# Designing a minibinder for a Pseudomonas response regulator

The target is a two-component system response regulator from Pseudomonas.

Target sequence: MIASWESVGRIDGNVVIVEDDPTLLRITQYIVEELGAKTVTFETADQALEYLVQSSLHCCIVIADYGVPGQINGMDLVRIVREKWPSVKTLLMSGYPLLPETVPYPTVYLPKPWTVDQLLFSISRLLRPGTPDQKL

Starting binder sequence: MDEEERRRRERLKELQQIFQEFQKYRRSPGDDNGKDDDDGDDDGDSDDEIALEFLESLLRSFLEYLRRRRE

The two are predicted to dock like this:
Amino acid sequence: MIASWESVGRIDGNVVIVEDDPTLLRITQYIVEELGAKTVTFETADQALEYLVQSSLHCCIVIADYGVPGQINGMDLVRIVREKWPSVKTLLMSGYPLLPETVPYPTVYLPKPWTVDQLLFSISRLLRPGTPDQKL
Amino acid sequence: MDEEERRRRERLKELQQIFQEFQKYRRSPGDDNGKDDDDGDDDGDSDDEIALEFLESLLRSFLEYLRRRRE
Repeated sequence: MIASWESVGRIDGNVVIVEDDPTLLRITQYIVEELGAKTVTFETADQALEYLVQSSLHCCIVIADYGVPGQINGMDLVRIVREKWPSVKTLLMSGYPLLPETVPYPTVYLPKPWTVDQLLFSISRLLRPGTPDQKL
Repeated sequence: MDEEERRRRERLKELQQIFQEFQKYRRSPGDDNGKDDDDGDDDGDSDDEIALEFLESLLRSFLEYLRRRRE
């Protein structure tokens, strides 16, 4: 476990986290903050999108749960981010199985339930050059 | 400078309280929650809902890491 924390790269910028379960949101936030990142959290993708429209220059990663309430879901948010702010890295979480080809490229997919180590590995994949690979 | 560390400390206290509630809930409510080994699954009523076991496991693992780091 500790080795996983030390092997994650530096996070330069805010990490936007979207999760409608307030307890999981806080746990996820605190894990990311322990990596040294600043976080901004929302319980809906609608609110996160509004933030990004105003502040995307400060955001480096969006971590979004697929199944959040509102006008758009987490997949919609990730797709918009990939289109409008391609330098922002995306991580999509879901408790429902998703077909890999439905996840916007490039995005790291993290199915629930996940462990602290799995989240850390997913973030480290986002930070590596060549950024996430949905291909063979 | 110190504001980020103070904020982190406040959040850690919050997580510790949440974890204590999980532990208290598992041990206290009704004495023996375990009926005859019959953990009925929830009826699958959640789209991306989080099982309490998932949250508890995350909390336990993360809090354990944080305790070791403070030394």

All structures here are computed, so every effect on binding is a prediction rather than a measurement.

## The two binder helices

Round 1. What happens with lysine in place of Glu14, on the binder's first helix, and tryptophan in place of Leu59, on its second?

Result: Predicted binding is weaker, and the binder cannot be placed reliably. Glu14 had formed a salt bridge with target Arg26 and a hydrogen bond with target Tyr30, while Leu59 lay against target Ile27. Charge repulsion, excess bulk or both could be responsible.

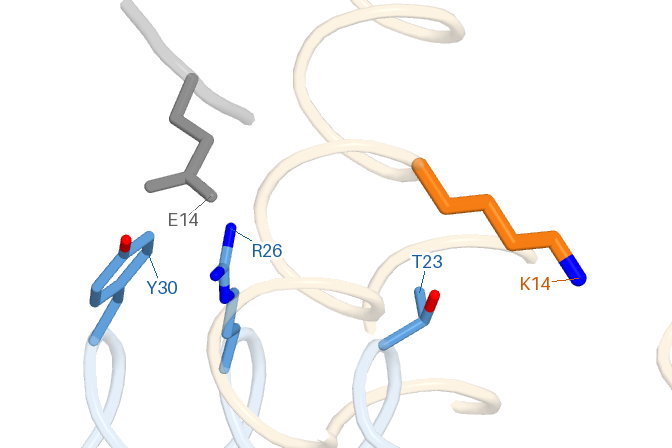
Lysine (orange) in place of Glu14 (gray), overlaid on the earlier pose beside target Thr23, Arg26 and Tyr30 (blue). Throughout, dashed lines are the polar contacts of just the one model drawn; the text follows the consensus of the predictions, so the two can differ.

Round 2. How does methionine in place of Phe62, on the second helix, fare?

Result: It gives a poorer predicted binder, with an uncertain pose. The ring had nestled among target Trp5, Tyr30, Ile31 and Glu34, and a flexible chain probably fills this partly aromatic site less well.

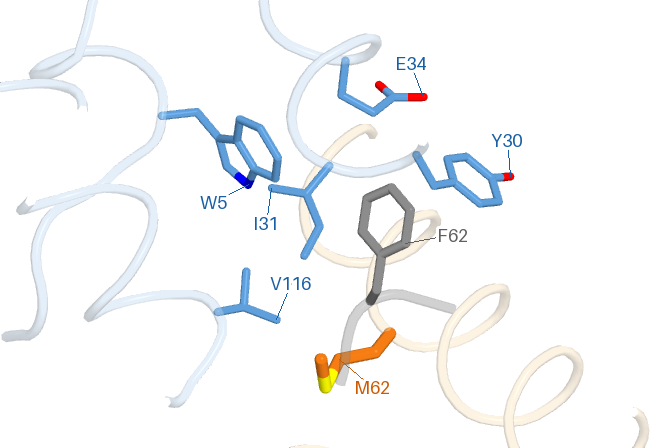
Methionine in place of Phe62, among target Trp5, Tyr30, Ile31 and Glu34.

Round 3. What about leucine in place of Tyr65, one turn along?

Result: Predicted binding is about the same, so the starting design remains the current lead. Leucine keeps the contact with target Trp5 and trades target Glu34 for Val116. Binder Arg11 and Arg69 pick up Glu34 and Trp5 respectively, perhaps compensating.

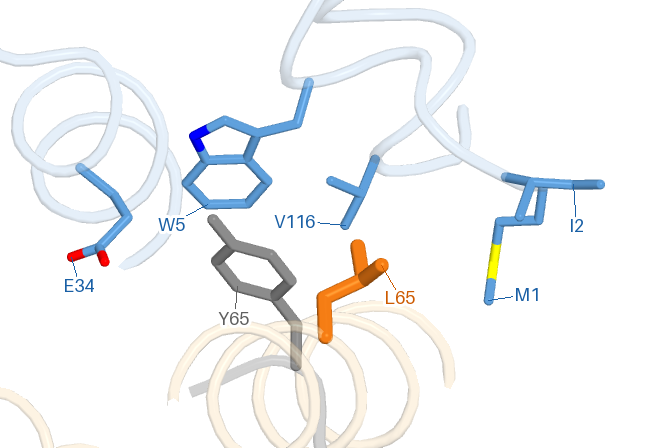
Leucine in place of Tyr65, near target Trp5, Glu34 and Val116.

Round 4. What follows from glutamate in place of Ser46 and isoleucine in place of Ser61, both on the second helix?

Result: The design is less likely to bind, by the model, and finds no dependable position. Ser46 had no lasting contact and Ser61 only grazed target Val116, so the contacts leave this unexplained.

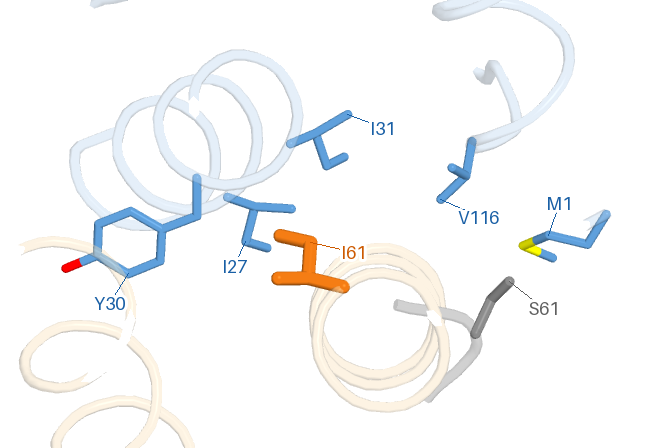
Isoleucine in place of Ser61, overlaid on the earlier pose with target Ile27, Ile31 and Val116.

Round 5. How do tryptophan in place of Arg11 and phenylalanine in place of Leu55, one on each helix, perform?

Result: The pair is inferior by the score, and its placement is unclear. Arg11 had rested on target Tyr30, and Leu55 on target Thr23 and Leu24. Either new ring may be too bulky.

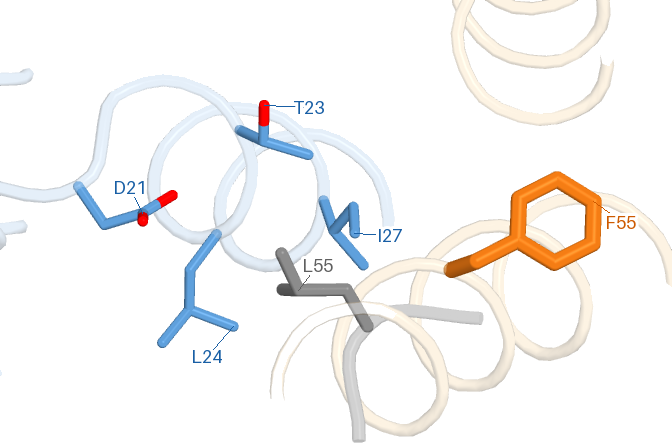
Phenylalanine in place of Leu55, overlaid on the earlier pose near target Thr23 and Leu24.

## Around target Asp21, Arg26 and Ile27

Round 6. What comes of aspartate in place of Glu14 and, on the second helix, arginine in place of Ala51?

Result: Predicted binding is stronger, and both changes enter the current lead. The shorter acid preserves the salt bridge to target Arg26 and the hydrogen bond to target Tyr30. Arg51 pairs with target Asp21, where alanine had no steady partner. That added charge pair plausibly helps, though neither change is tested alone.

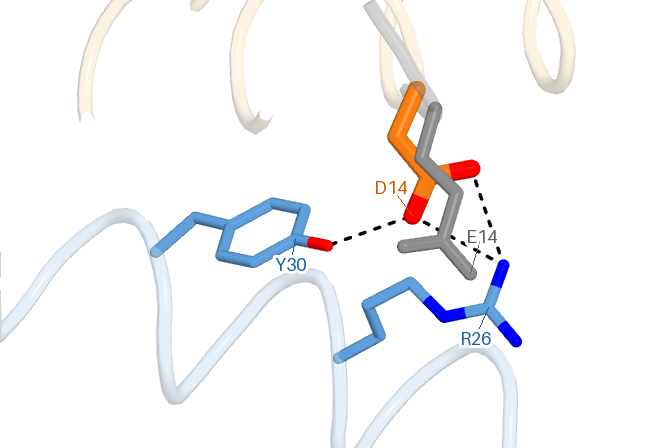
Aspartate in place of Glu14, beside target Arg26 and Tyr30.

Round 7. What does tyrosine in place of Leu59 do?

Result: It makes a poorer predicted binder. Leucine's contact with target Ile27 disappears, and tyrosine finds no replacement. As in round 1, a large ring may fit badly against this aliphatic surface.

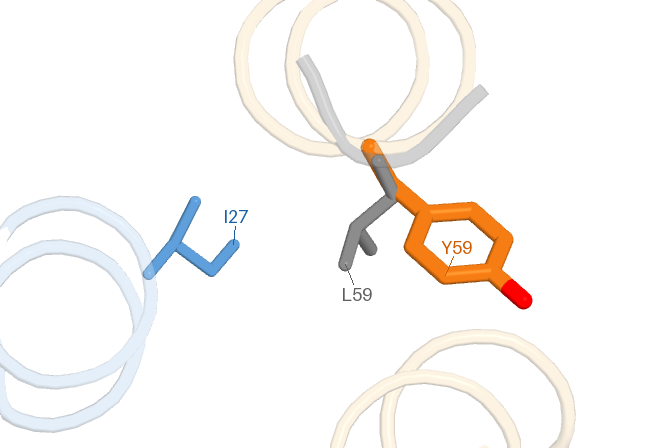
Tyrosine in place of Leu59, with target Ile27.

Round 8. How does the second helix respond to alanine in place of Ile50 and serine in place of Phe54?

Result: Predicted binding weakens, and the binder sits differently. Phe54 had touched target Leu24, Lys112, Pro113 and Trp114, whereas the small, polar serine holds none of them. Position 50 has no steady contact either way, making the lost ring the likelier cause.

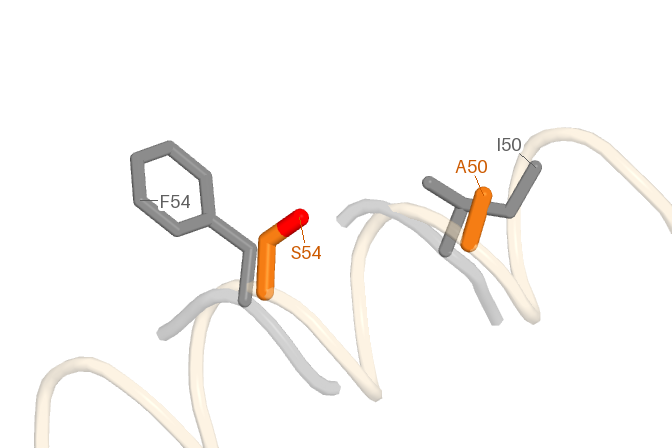
Serine in place of Phe54 and alanine in place of Ile50, with the old binder overlaid on the new pose.

## Around target Trp5, Tyr30 and Glu33

Round 9. What about isoleucine in place of Leu59 with methionine in place of Tyr65?

Result: The design is comparable by the score, and neither change is kept. Isoleucine, similar in size to leucine, still meets target Ile27. Methionine retains target Trp5 but exchanges Ile2 and Glu34 for Val116, while binder Arg69 also reaches Trp5.

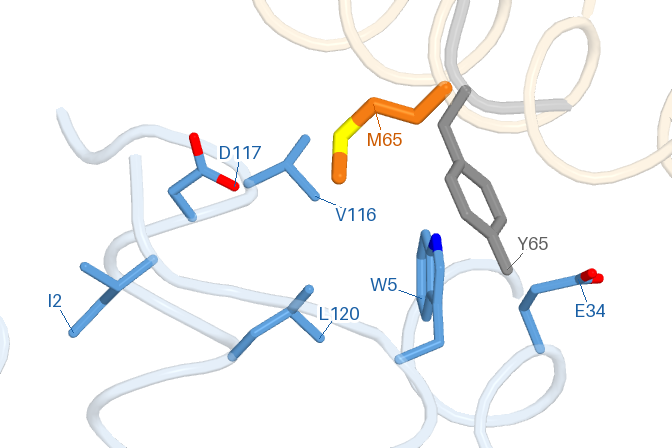
Methionine in place of Tyr65, near target Ile2, Trp5, Glu34 and Val116.

Round 10. What happens with phenylalanine in place of both Leu15, on the first helix, and Tyr65?

Result: The design is less likely to bind, by the model, and its pose is unresolved. Leu15 had leaned on target Tyr30, and Tyr65 on target Ile2, Trp5 and Glu34. Crowding at position 15 or the missing hydroxyl at 65 could matter.

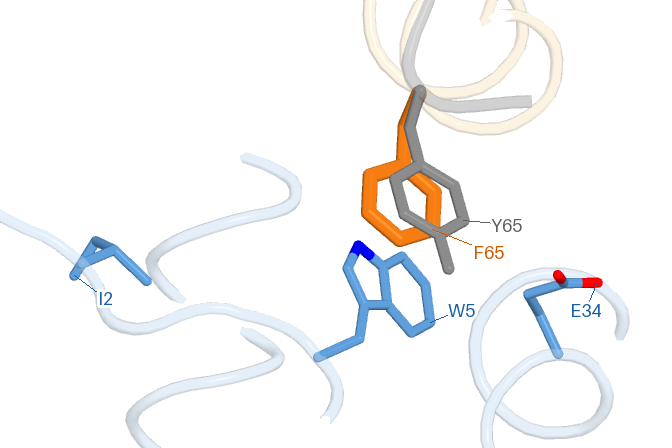
Phenylalanine in place of Tyr65, near target Ile2, Trp5 and Glu34.

Round 11. How does histidine in place of Arg11 fare?

Result: It gives a better predicted binder, which becomes the current lead. Histidine keeps arginine's packing against target Tyr30 and Glu33, with a hydrogen bond replacing the salt bridge to Glu33. Binder Tyr65 gains a hydrogen bond to target Glu34 as binder Leu66 eases away from it. A compact polar ring may suit this spot better than a long chain or bulky tryptophan.

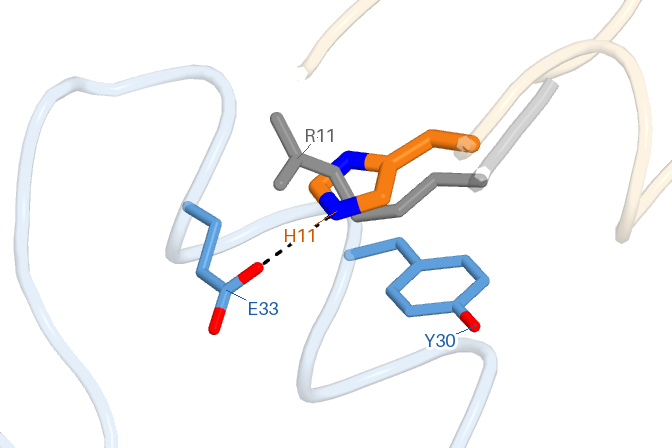
Histidine in place of Arg11, beside target Tyr30 and Glu33.

Round 12. What follows from leucine in place of Ile18, on the first helix, and histidine in place of Tyr65?

Result: Predicted binding is essentially unchanged, and the current lead stands. Either residue at 18 merely brushes target Thr23 and Arg26. His65 contacts and hydrogen-bonds to target Trp5 and Glu34, apparently filling tyrosine's role.

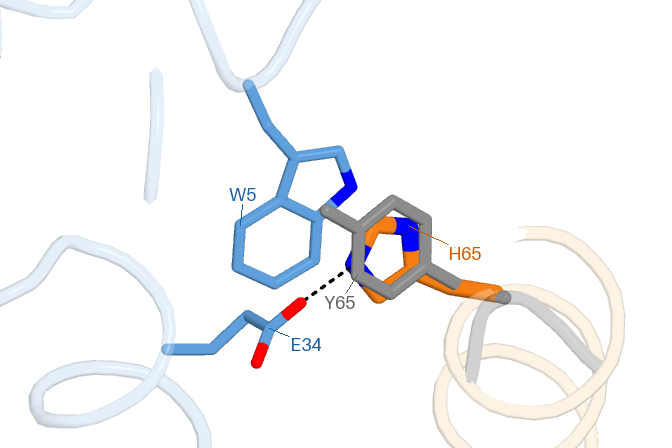
Histidine in place of Tyr65, beside target Trp5 and Glu34.

Round 13. What do isoleucine in place of Leu15 and glutamine in place of Leu66, on the second helix, do?

Result: Predicted binding is far weaker, with no trustworthy pose. Leu15 had pressed against target Tyr30, while Leu66 only skimmed target Glu34. Branching near the backbone at 15, or polarity at 66, may disturb how the helices pack.

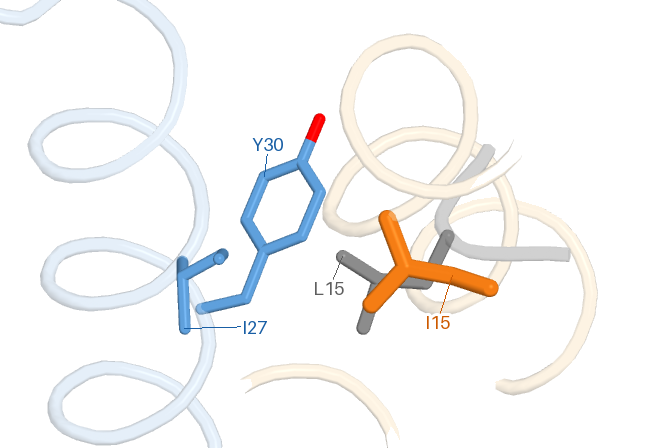
Isoleucine in place of Leu15, overlaid on the earlier pose near target Ile27 and Tyr30.

Round 14. How do asparagine in place of Asp14 and threonine in place of Ile18 perform?

Result: They are inferior by the score. Neutral asparagine loses the salt bridge to target Arg26 and the hydrogen bond to target Tyr30, while position 18 stays marginal. Binder Tyr65 also loses its hydrogen bond to target Glu34. Together with round 1, this suggests that position 14 needs a negative charge.

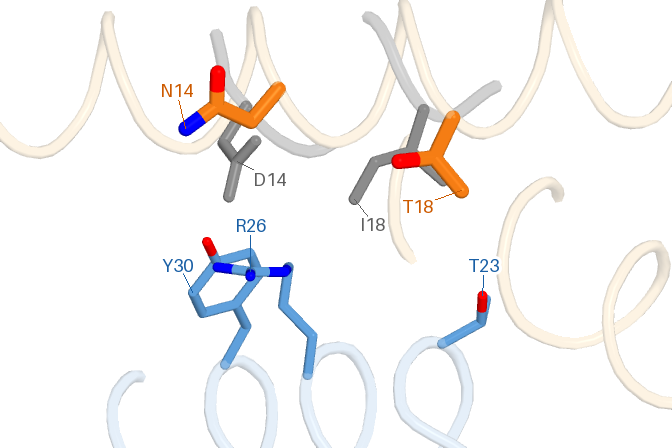
Asparagine in place of Asp14 and threonine in place of Ile18, near target Thr23, Arg26 and Tyr30.

## Around target Ile2 and Glu34

Round 15. What comes of phenylalanine in place of Arg68 and serine in place of Arg70, near the binder's C-terminus?

Result: The design is far more likely to bind, by the model, and becomes the current lead. Neither arginine had a steady contact, nor does Ser70, but Phe68 settles against target Ile2. Elsewhere, binder Glu4 pairs with target Arg10, binder Arg7 hydrogen-bonds to the backbone of target Glu33, and binder Phe62 leaves target Glu34. Wider hydrophobic coverage is a plausible cause, although the two changes are not separated.

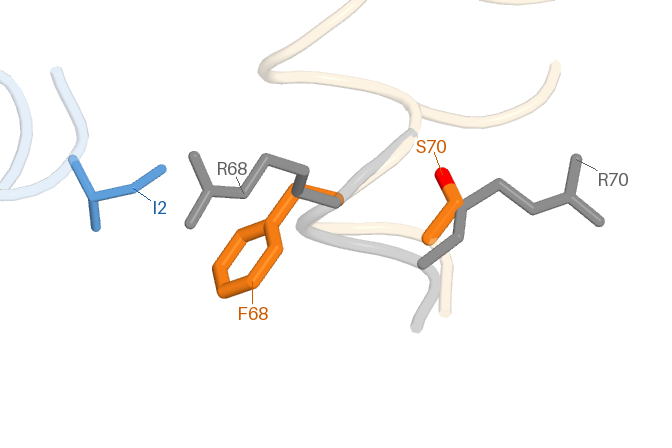
Phenylalanine in place of Arg68 and serine in place of Arg70, with target Ile2.

Round 16. What happens with serine in place of Arg8, on the first helix, and leucine in place of Tyr65?

Result: This is a much poorer predicted binder. Arg8's salt bridge to target Glu34 gives way to a hydrogen bond, and Leu65 drops Glu34 for target Val116. New Glu34 contacts from binder His11, Phe62 and Leu66 apparently cannot compensate.

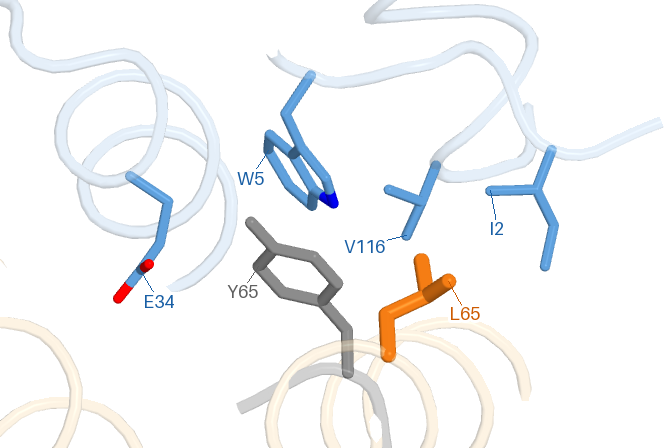
Leucine in place of Tyr65, among target Ile2, Trp5, Glu34 and Val116.

Round 17. What about alanine in place of Glu10, on the first helix, with valine in place of Leu66?

Result: Predicted binding is much weaker. Position 10 has no steady contact before or after, and valine loses only a faint touch on target Glu34, so direct contacts explain little. Binder Glu4 and Arg7 release target Arg10 and Glu33, suggesting an indirect shift, perhaps because valine suits helices poorly.

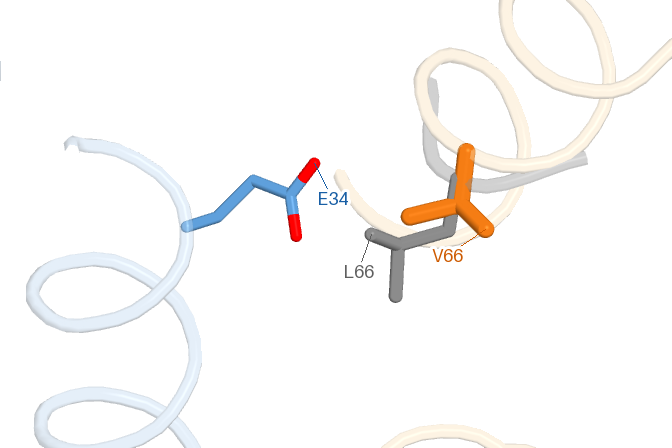
Valine in place of Leu66, with target Glu34.

Round 18. How do serine in place of Arg8 and valine in place of Leu66 fare together?

Result: They are far inferior by the score. Serine again offers target Glu34 a hydrogen bond instead of a salt bridge, and valine makes no lasting contact. Binder Arg7 loses target Glu33, and binder Tyr65 its hydrogen bond to Glu34. Either change could be unsettling this polar network.

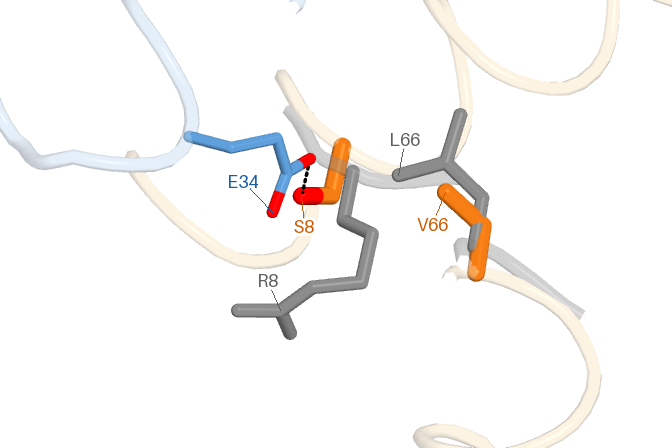
Serine in place of Arg8 and valine in place of Leu66, with target Glu34.

Round 19. What does leucine in place of Tyr65 do alone in the current lead?

Result: The design is far less likely to bind, by the model. Leucine touches target Ile2, Trp5 and Val116 but cannot hydrogen-bond to Glu34, and binder Glu4 loses target Arg10. The same change is neutral in round 3, where tyrosine lacks that hydrogen bond, so its cost seems to depend on the surrounding network.

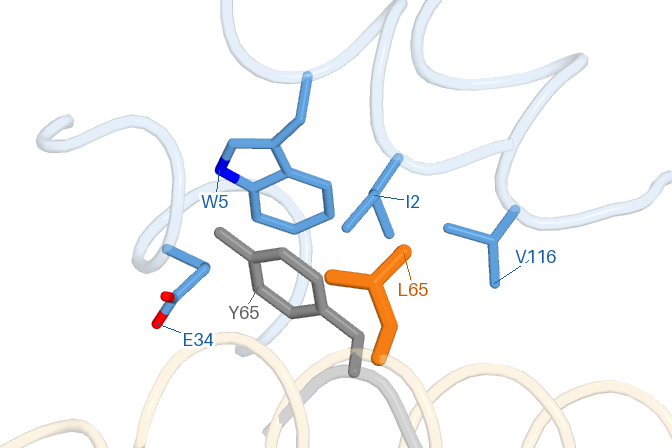
Leucine in place of Tyr65, beside target Ile2, Trp5, Glu34 and Val116.

## The whole interface

The best design comes from round 15 and is a far better predicted binder than the start, with a confidently modelled interface. It carries Asp14, Arg51, His11, Phe68 and Ser70 from rounds 6, 11 and 15.

Final binder sequence: MDEEERRRREHLKDLQQIFQEFQKYRRSPGDDNGKDDDDGDDDGDSDDEIRLEFLESLLRSFLEYLRFRSE

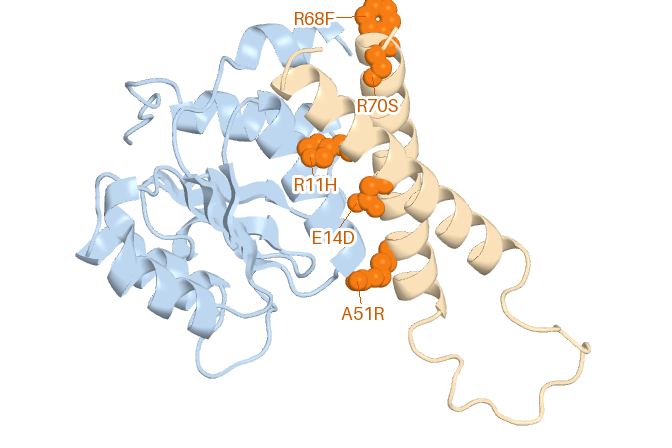
The final complex, with the target pale blue, the binder pale orange and side chains that differ from the start as orange spheres.

The predictions favor a hydrophobic stripe along the binder's second helix: aromatic Phe54 against target Leu24 and the Lys112 to Trp114 loop, aliphatic residues at 55, 58 and 59 around target Leu24 and Ile27, Phe62 between target Trp5 and Tyr30, and Phe68 on target Ile2. From the first helix, Leu15 adds packing on Tyr30.

Around this stripe they favor matched polar partners: an acid at 14 for target Arg26, histidine at 11 for target Glu33, arginine at 51 for target Asp21, and both arginine at 8 and a hydrogen-bonding ring at 65 for target Glu34. Binder Glu4 and Arg7 extend this network.

They disfavor large rings at 59, methionine at 62 and, once the Glu34 hydrogen bond forms, leucine at 65. Paired changes also warn, less decisively, against removing the charges at 8 and 14 or replacing binder Leu15, Phe54 or Leu66.